Student: The target is a thermonuclease family protein from Roseobacteraceae.

Target sequence: MVDGDTLWLGRIKVRLNGIDAPERGQPRFAAATRALRDVTRGQVVTRRLNGEKSYDRYIGSCFVGSVDVAAFVIASGNALDCARYSGGRYRSLETQEARRYITQAPYC

Starting minibinder: QRRRLDELERRLLELLERGDSDSSVVARAIRAMFREARRNGKTLEQAAGKVINFFQVFQRSGRPVKFRDPDGRELDFSEFAKLLAELVRELQ

The structures and binding effects discussed here, however plausible, are predictions rather than measurements.

What does the binder substitution F58Y do?

Tutor: It is predicted to diminish binding greatly. F58, on the binder's third helix, rests against target V67, D68 and A71, whereas the tyrosine candidate has no reliable placement. The added hydroxyl may not fit there. The starting design remains the template, meaning the best design so far, on which each candidate is built.

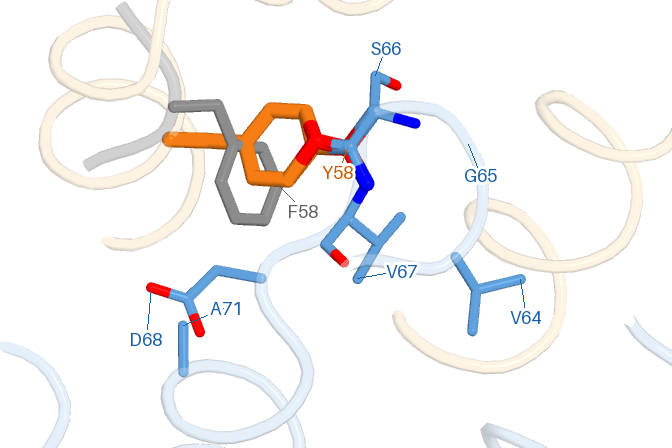
F58Y is shown near target V67, D68 and A71, with the old side chain gray, the new one orange and target residues blue. Here and below, any dashes link polar atoms that lie close in one sampled model; a bond that most other predictions lack is treated as absent in the text.

Student: What about M33F with R63Q?

Tutor: That candidate is predicted to bind more weakly. M33, on helix 2, only grazes target A75, while the loop residue R63 lies against target F63 and S66 and hydrogen-bonds to the G65 backbone. No dependable complex emerges, so neither substitution can be singled out.

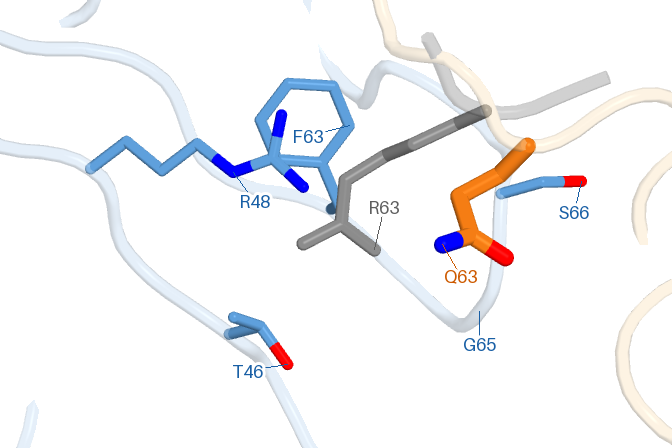
R63Q is shown beside target R48, F63, G65 and S66.

Student: And K42R together with F58Y?

Tutor: It is less likely to bind, by the model. The template's loop residue K42 hydrogen-bonds to target Q96, but the candidate's position is too uncertain to say whether arginine does likewise. The setback is smaller than with F58Y alone, for reasons the contacts don't reveal.

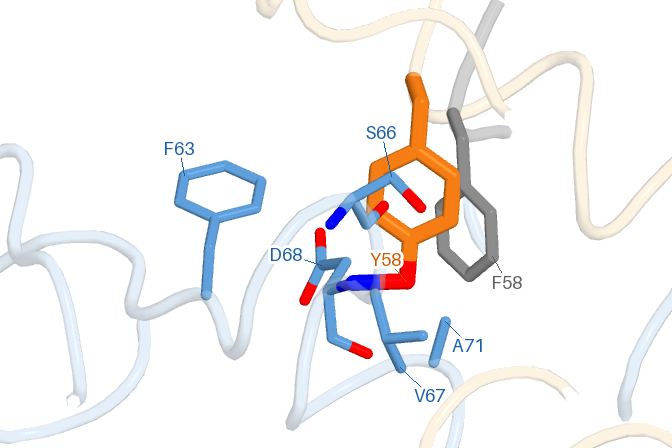
F58Y appears with target F63, V67, D68 and A71.

Student: How do M33E and R39V fare?

Tutor: The predicted effect is strongly negative. Valine cannot keep the salt bridge from R39, on helix 2, to target E97, and glutamate may bring an unpaired charge near target A75. Either could matter, but there is no trustworthy bound structure to check.

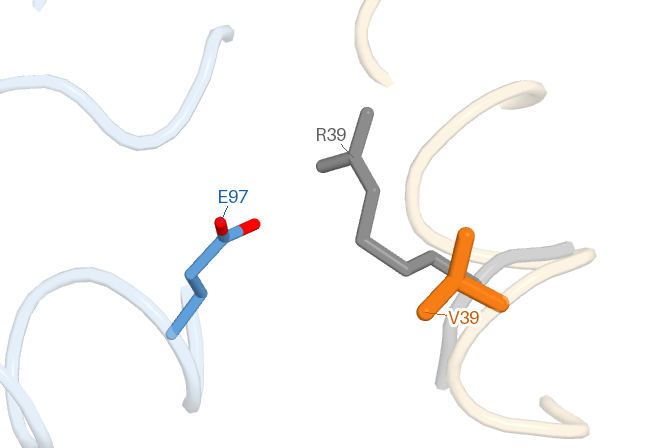
R39V is shown near target E97, with the candidate laid onto the template's pose.

Student: What happens with V25M?

Tutor: The candidate is predicted to bind more weakly. V25, on helix 2, nestles among target Q43, V64 and V67. With methionine the binder finds no convincing position, which suggests that this patch suits a compact hydrophobic side chain better than a long one.

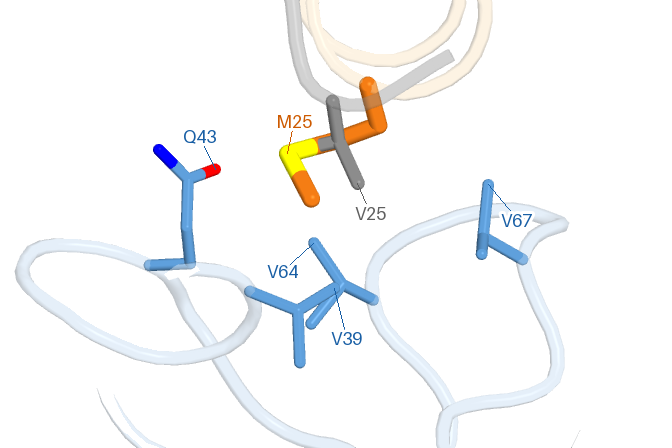
V25M is shown among target V39, Q43, V64 and V67.

Student: What does F58H do?

Tutor: It is predicted to boost binding greatly. Histidine keeps the packing against target V67 and D68, gives up A71, and adds a hydrogen bond to the D68 backbone. Its smaller ring probably places a polar atom where tyrosine cannot. Elsewhere, binder R28 gains contacts with target R41 and Q43, while binder R39 loses its salt bridge. This candidate becomes the template.

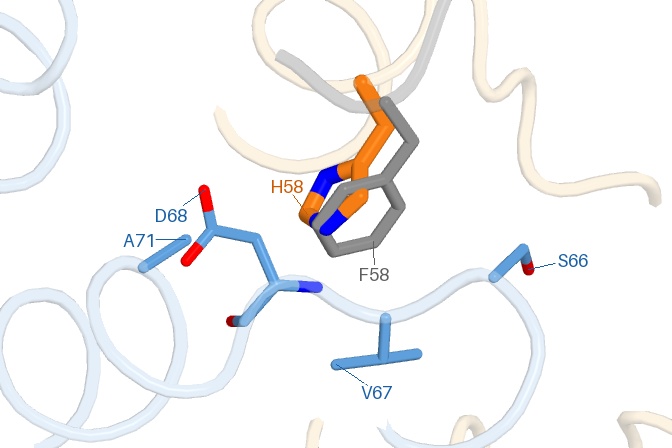
F58H is shown against target S66, V67, D68 and A71.

Student: What comes of adding K50D and V65L?

Tutor: The predicted effect is about neutral, so the template stays. On helix 3, K50 touches target A75 and L93, whereas aspartate makes no lasting contact. The binder's loop residue 65 goes from brushing target S66 to packing against S66 and V67. Loss and gain may cancel, or both may be minor.

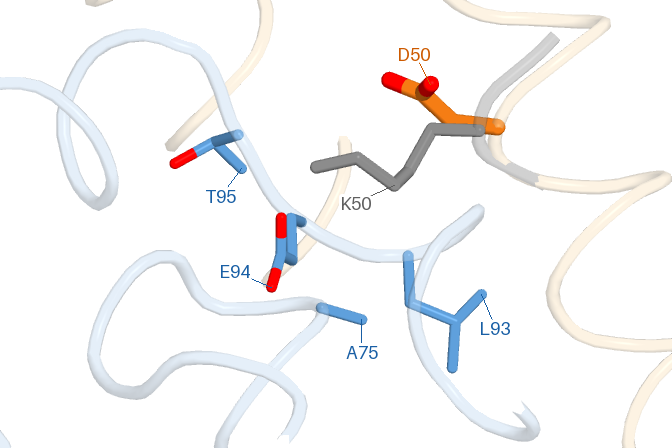
K50D is shown near target A75, L93 and E94.

Student: And A32R?

Tutor: That candidate is far less likely to bind, by the model. A32, on helix 2, sits against target F72. Arginine keeps that contact, reaches target A35 and S76, and forms a salt bridge with D38. However, binder R28 loses its hydrogen bond to target R41, and binder K42 its salt bridge to target E97. Accommodating the bulk may unsettle the wider interface.

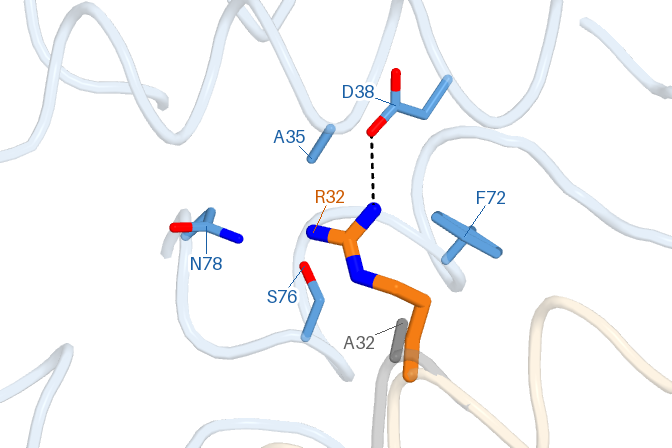
A32R is shown with target A35, D38, F72 and S76.

Student: How does F54L turn out?

Tutor: It is predicted to diminish binding sharply. F54, on helix 3, covers a hydrophobic patch formed by target A71, A75 and L93. Leucine is also hydrophobic, yet yields no reliable complex, so the ring's size and flat shape probably matter.

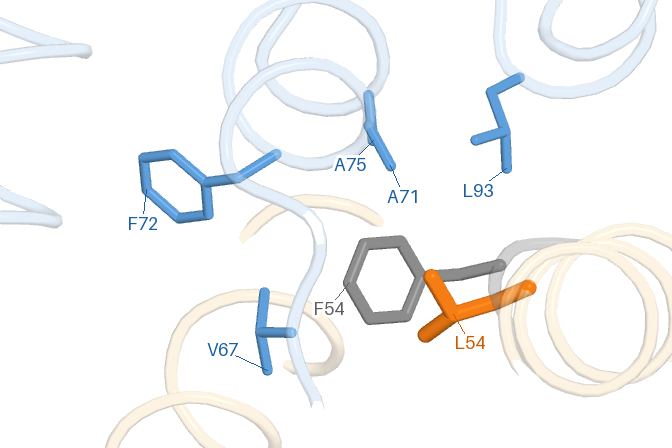
F54L is shown facing target A71, A75 and L93.

Student: What happens with D22A and N53V?

Tutor: By the model, this candidate is much less likely to bind. D22, on helix 2, hydrogen-bonds to target S66, while N53, on helix 3, touches target S92 and bonds to its backbone. Neither new side chain can form hydrogen bonds, which may explain why the binder has no clear placement, though the two effects can't be told apart.

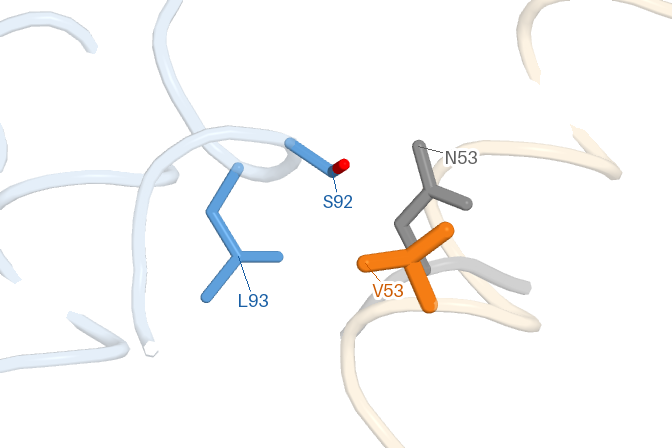
N53V is shown beside target S92 and L93.

Student: What about R28L with E36A?

Tutor: This candidate is predicted to bind more tightly. Both positions are on helix 2. Leucine trades arginine's hydrogen bonds to the target backbone at D38 and R41 for hydrophobic contact with target V39 and F72. Alanine gives up a hydrogen bond to target T95 but removes a negative charge beside target E97, and binder R39 regains its salt bridge there. Better packing and reduced repulsion may both contribute, and the pair enters the template.

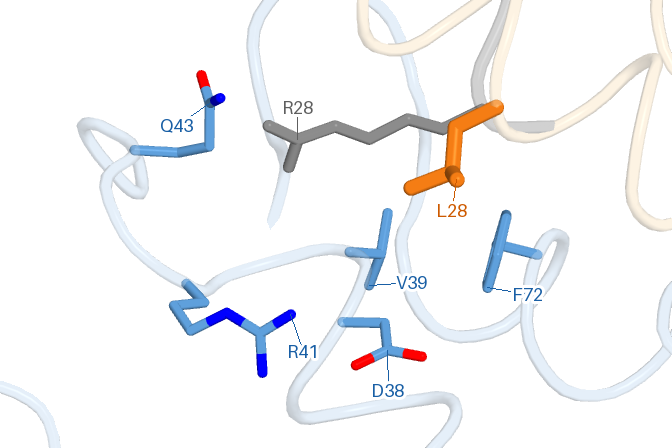
R28L is shown among target D38, V39, R41 and F72.

Student: What does F54L do in this template?

Tutor: The predicted effect is again strongly negative. Phenylalanine still contacts target A71, A75 and L93, and leucine again leaves the binder's placement unresolved. The same result in two backgrounds strengthens the case for F54 as an anchor.

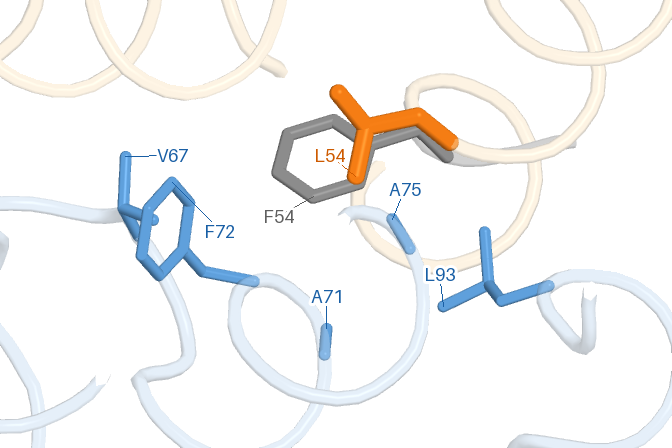
F54L appears with target V67, A71, F72, A75 and L93.

Student: And A29L with R39Y?

Tutor: The candidate is predicted to bind far more weakly. A29, on helix 2, lies against target F72, where leucine may be too large. Tyrosine cannot reproduce R39's salt bridge to target E97. With no credible bound arrangement, the cause stays uncertain.

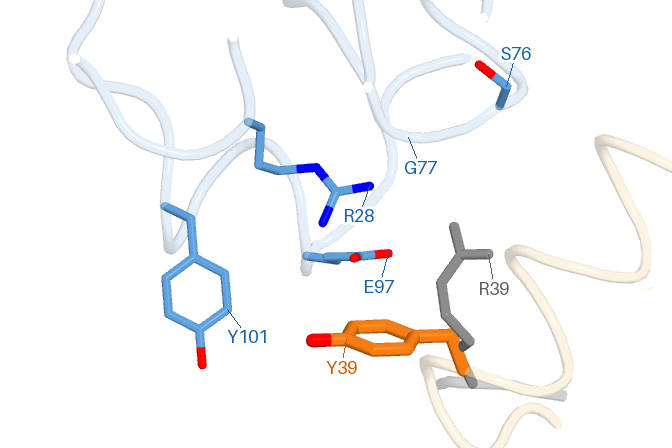
R39Y is shown near target R28, S76 and E97.

Student: How do S61L and R63S fare?

Tutor: Together they are predicted to boost binding. S61, on helix 3, has no steady partner, but leucine reaches target D68 and R89, presumably using the carbon portions of those charged residues. Serine at 63 keeps the contact with target F63 and hydrogen-bonds to the S66 backbone. Their contributions can't be separated, and both join the template.

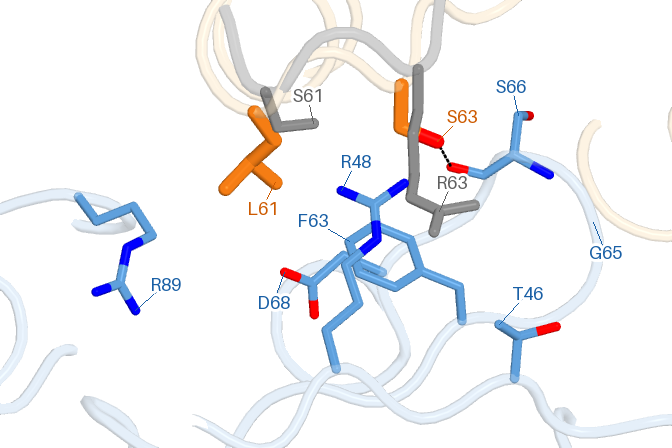
R63S and S61L are shown with target F63, S66, D68 and R89.

Student: What follows from D22N and R39E?

Tutor: Predicted binding is essentially unchanged, and the template is kept. At 22, on helix 2, asparagine preserves aspartate's hydrogen bonds to target S66, so the charge seems dispensable. Glutamate at 39 loses arginine's contacts with target S76 and E97, but binder K42 picks up a salt bridge to E97, perhaps compensating.

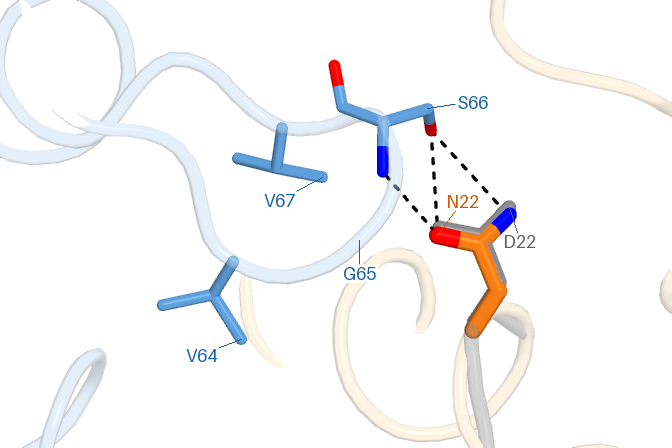
D22N is shown beside target G65, S66 and V67.

Student: What about R39Y with L61Q?

Tutor: It is less likely to bind, by the model. Tyrosine leans on target E97, without arginine's salt bridge or its hydrogen bond to target S76. Glutamine still touches target R89 and hydrogen-bonds to D68 and, through its own backbone, R48. Those new bonds apparently don't repay what the pair gives up.

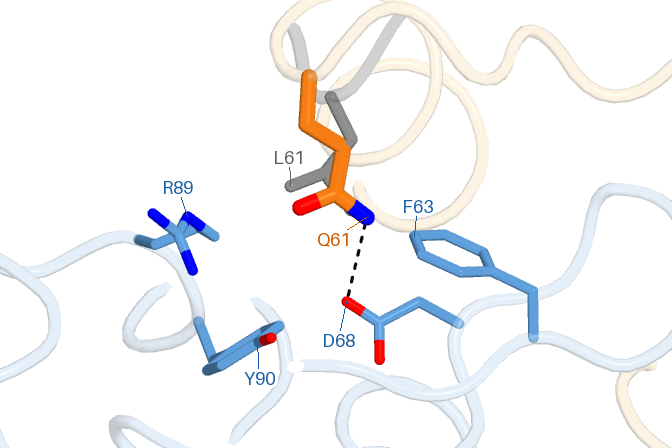
L61Q is shown near target D68, R89 and Y90.

Student: And R39N with F54M?

Tutor: The predicted effect is negative. Asparagine holds neither of arginine's partners, target S76 and E97, and methionine retains target A71 and L93 but misses A75. Poorer coverage of that patch would fit the F54L results, though either substitution could be responsible.

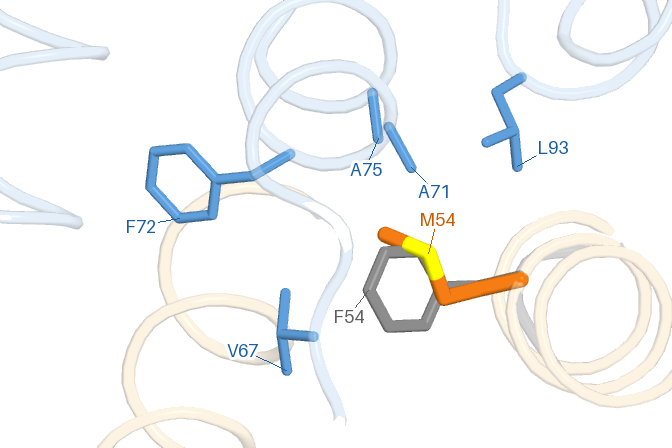
F54M is shown against target A71, A75 and L93.

Student: What do M33A and N40D do?

Tutor: The candidate is about as likely to bind as the template, by the model. Alanine nearly loses methionine's contact with target A75. On helix 2, N40 hydrogen-bonds to target E97; aspartate bonds to the backbone of Q96 and E97 but brings like charges together. These effects may balance, and neither substitution is kept.

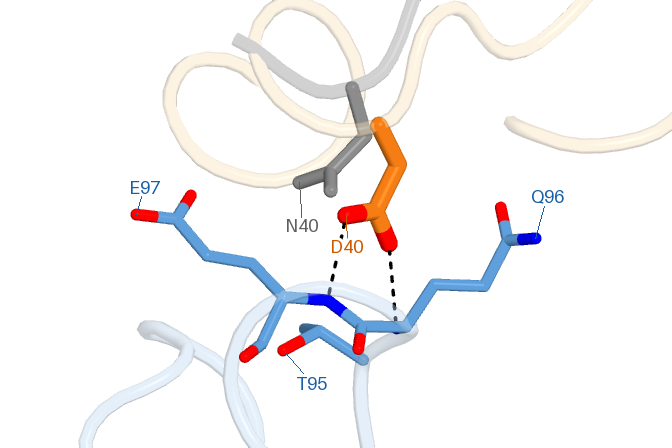
N40D is shown with target T95, Q96 and E97.

Student: Which design is best overall?

Tutor: The template carrying R28L, E36A, F58H, S61L and R63S. It is predicted to bind far more tightly than the starting design, with a confidently modelled interface.

Final sequence: QRRRLDELERRLLELLERGDSDSSVVALAIRAMFRAARRNGKTLEQAAGKVINFFQVHQRLGSPVKFRDPDGRELDFSEFAKLLAELVRELQ

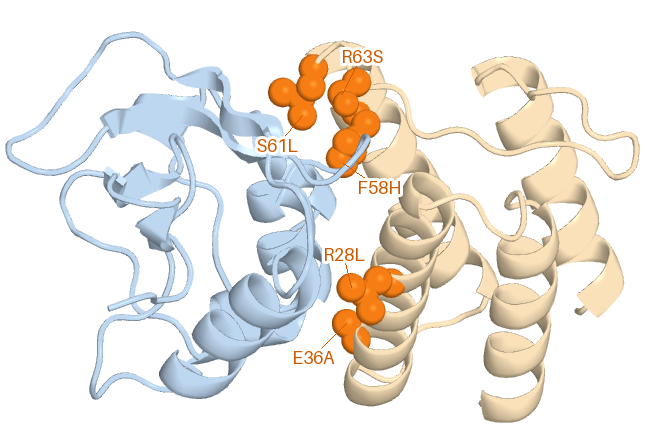
The whole final complex shows the target in pale blue, the binder in pale orange and side chains that differ from the start as orange spheres.

Student: So what does this target want from a binder?

Tutor: On helix 3, the predictions favor phenylalanine at 54, covering target A71, A75 and L93, and histidine at 58, combining packing with a hydrogen bond to the target's D68 backbone. On helix 2, they favor compact side chains: valine at 25 against target V64 and V67, and alanine at 32, and perhaps 29, against target F72.

Paired substitutions give less certain support for leucine at 28 and 61, alanine at 36 and serine at 63. A hydrogen-bonding residue at 22 suits target S66, and a positive charge within reach of target E97 appears useful. The predictions argue against tyrosine at 58, leucine at 54, methionine at 25 and arginine at 32, where even extra contacts come with much weaker predicted binding.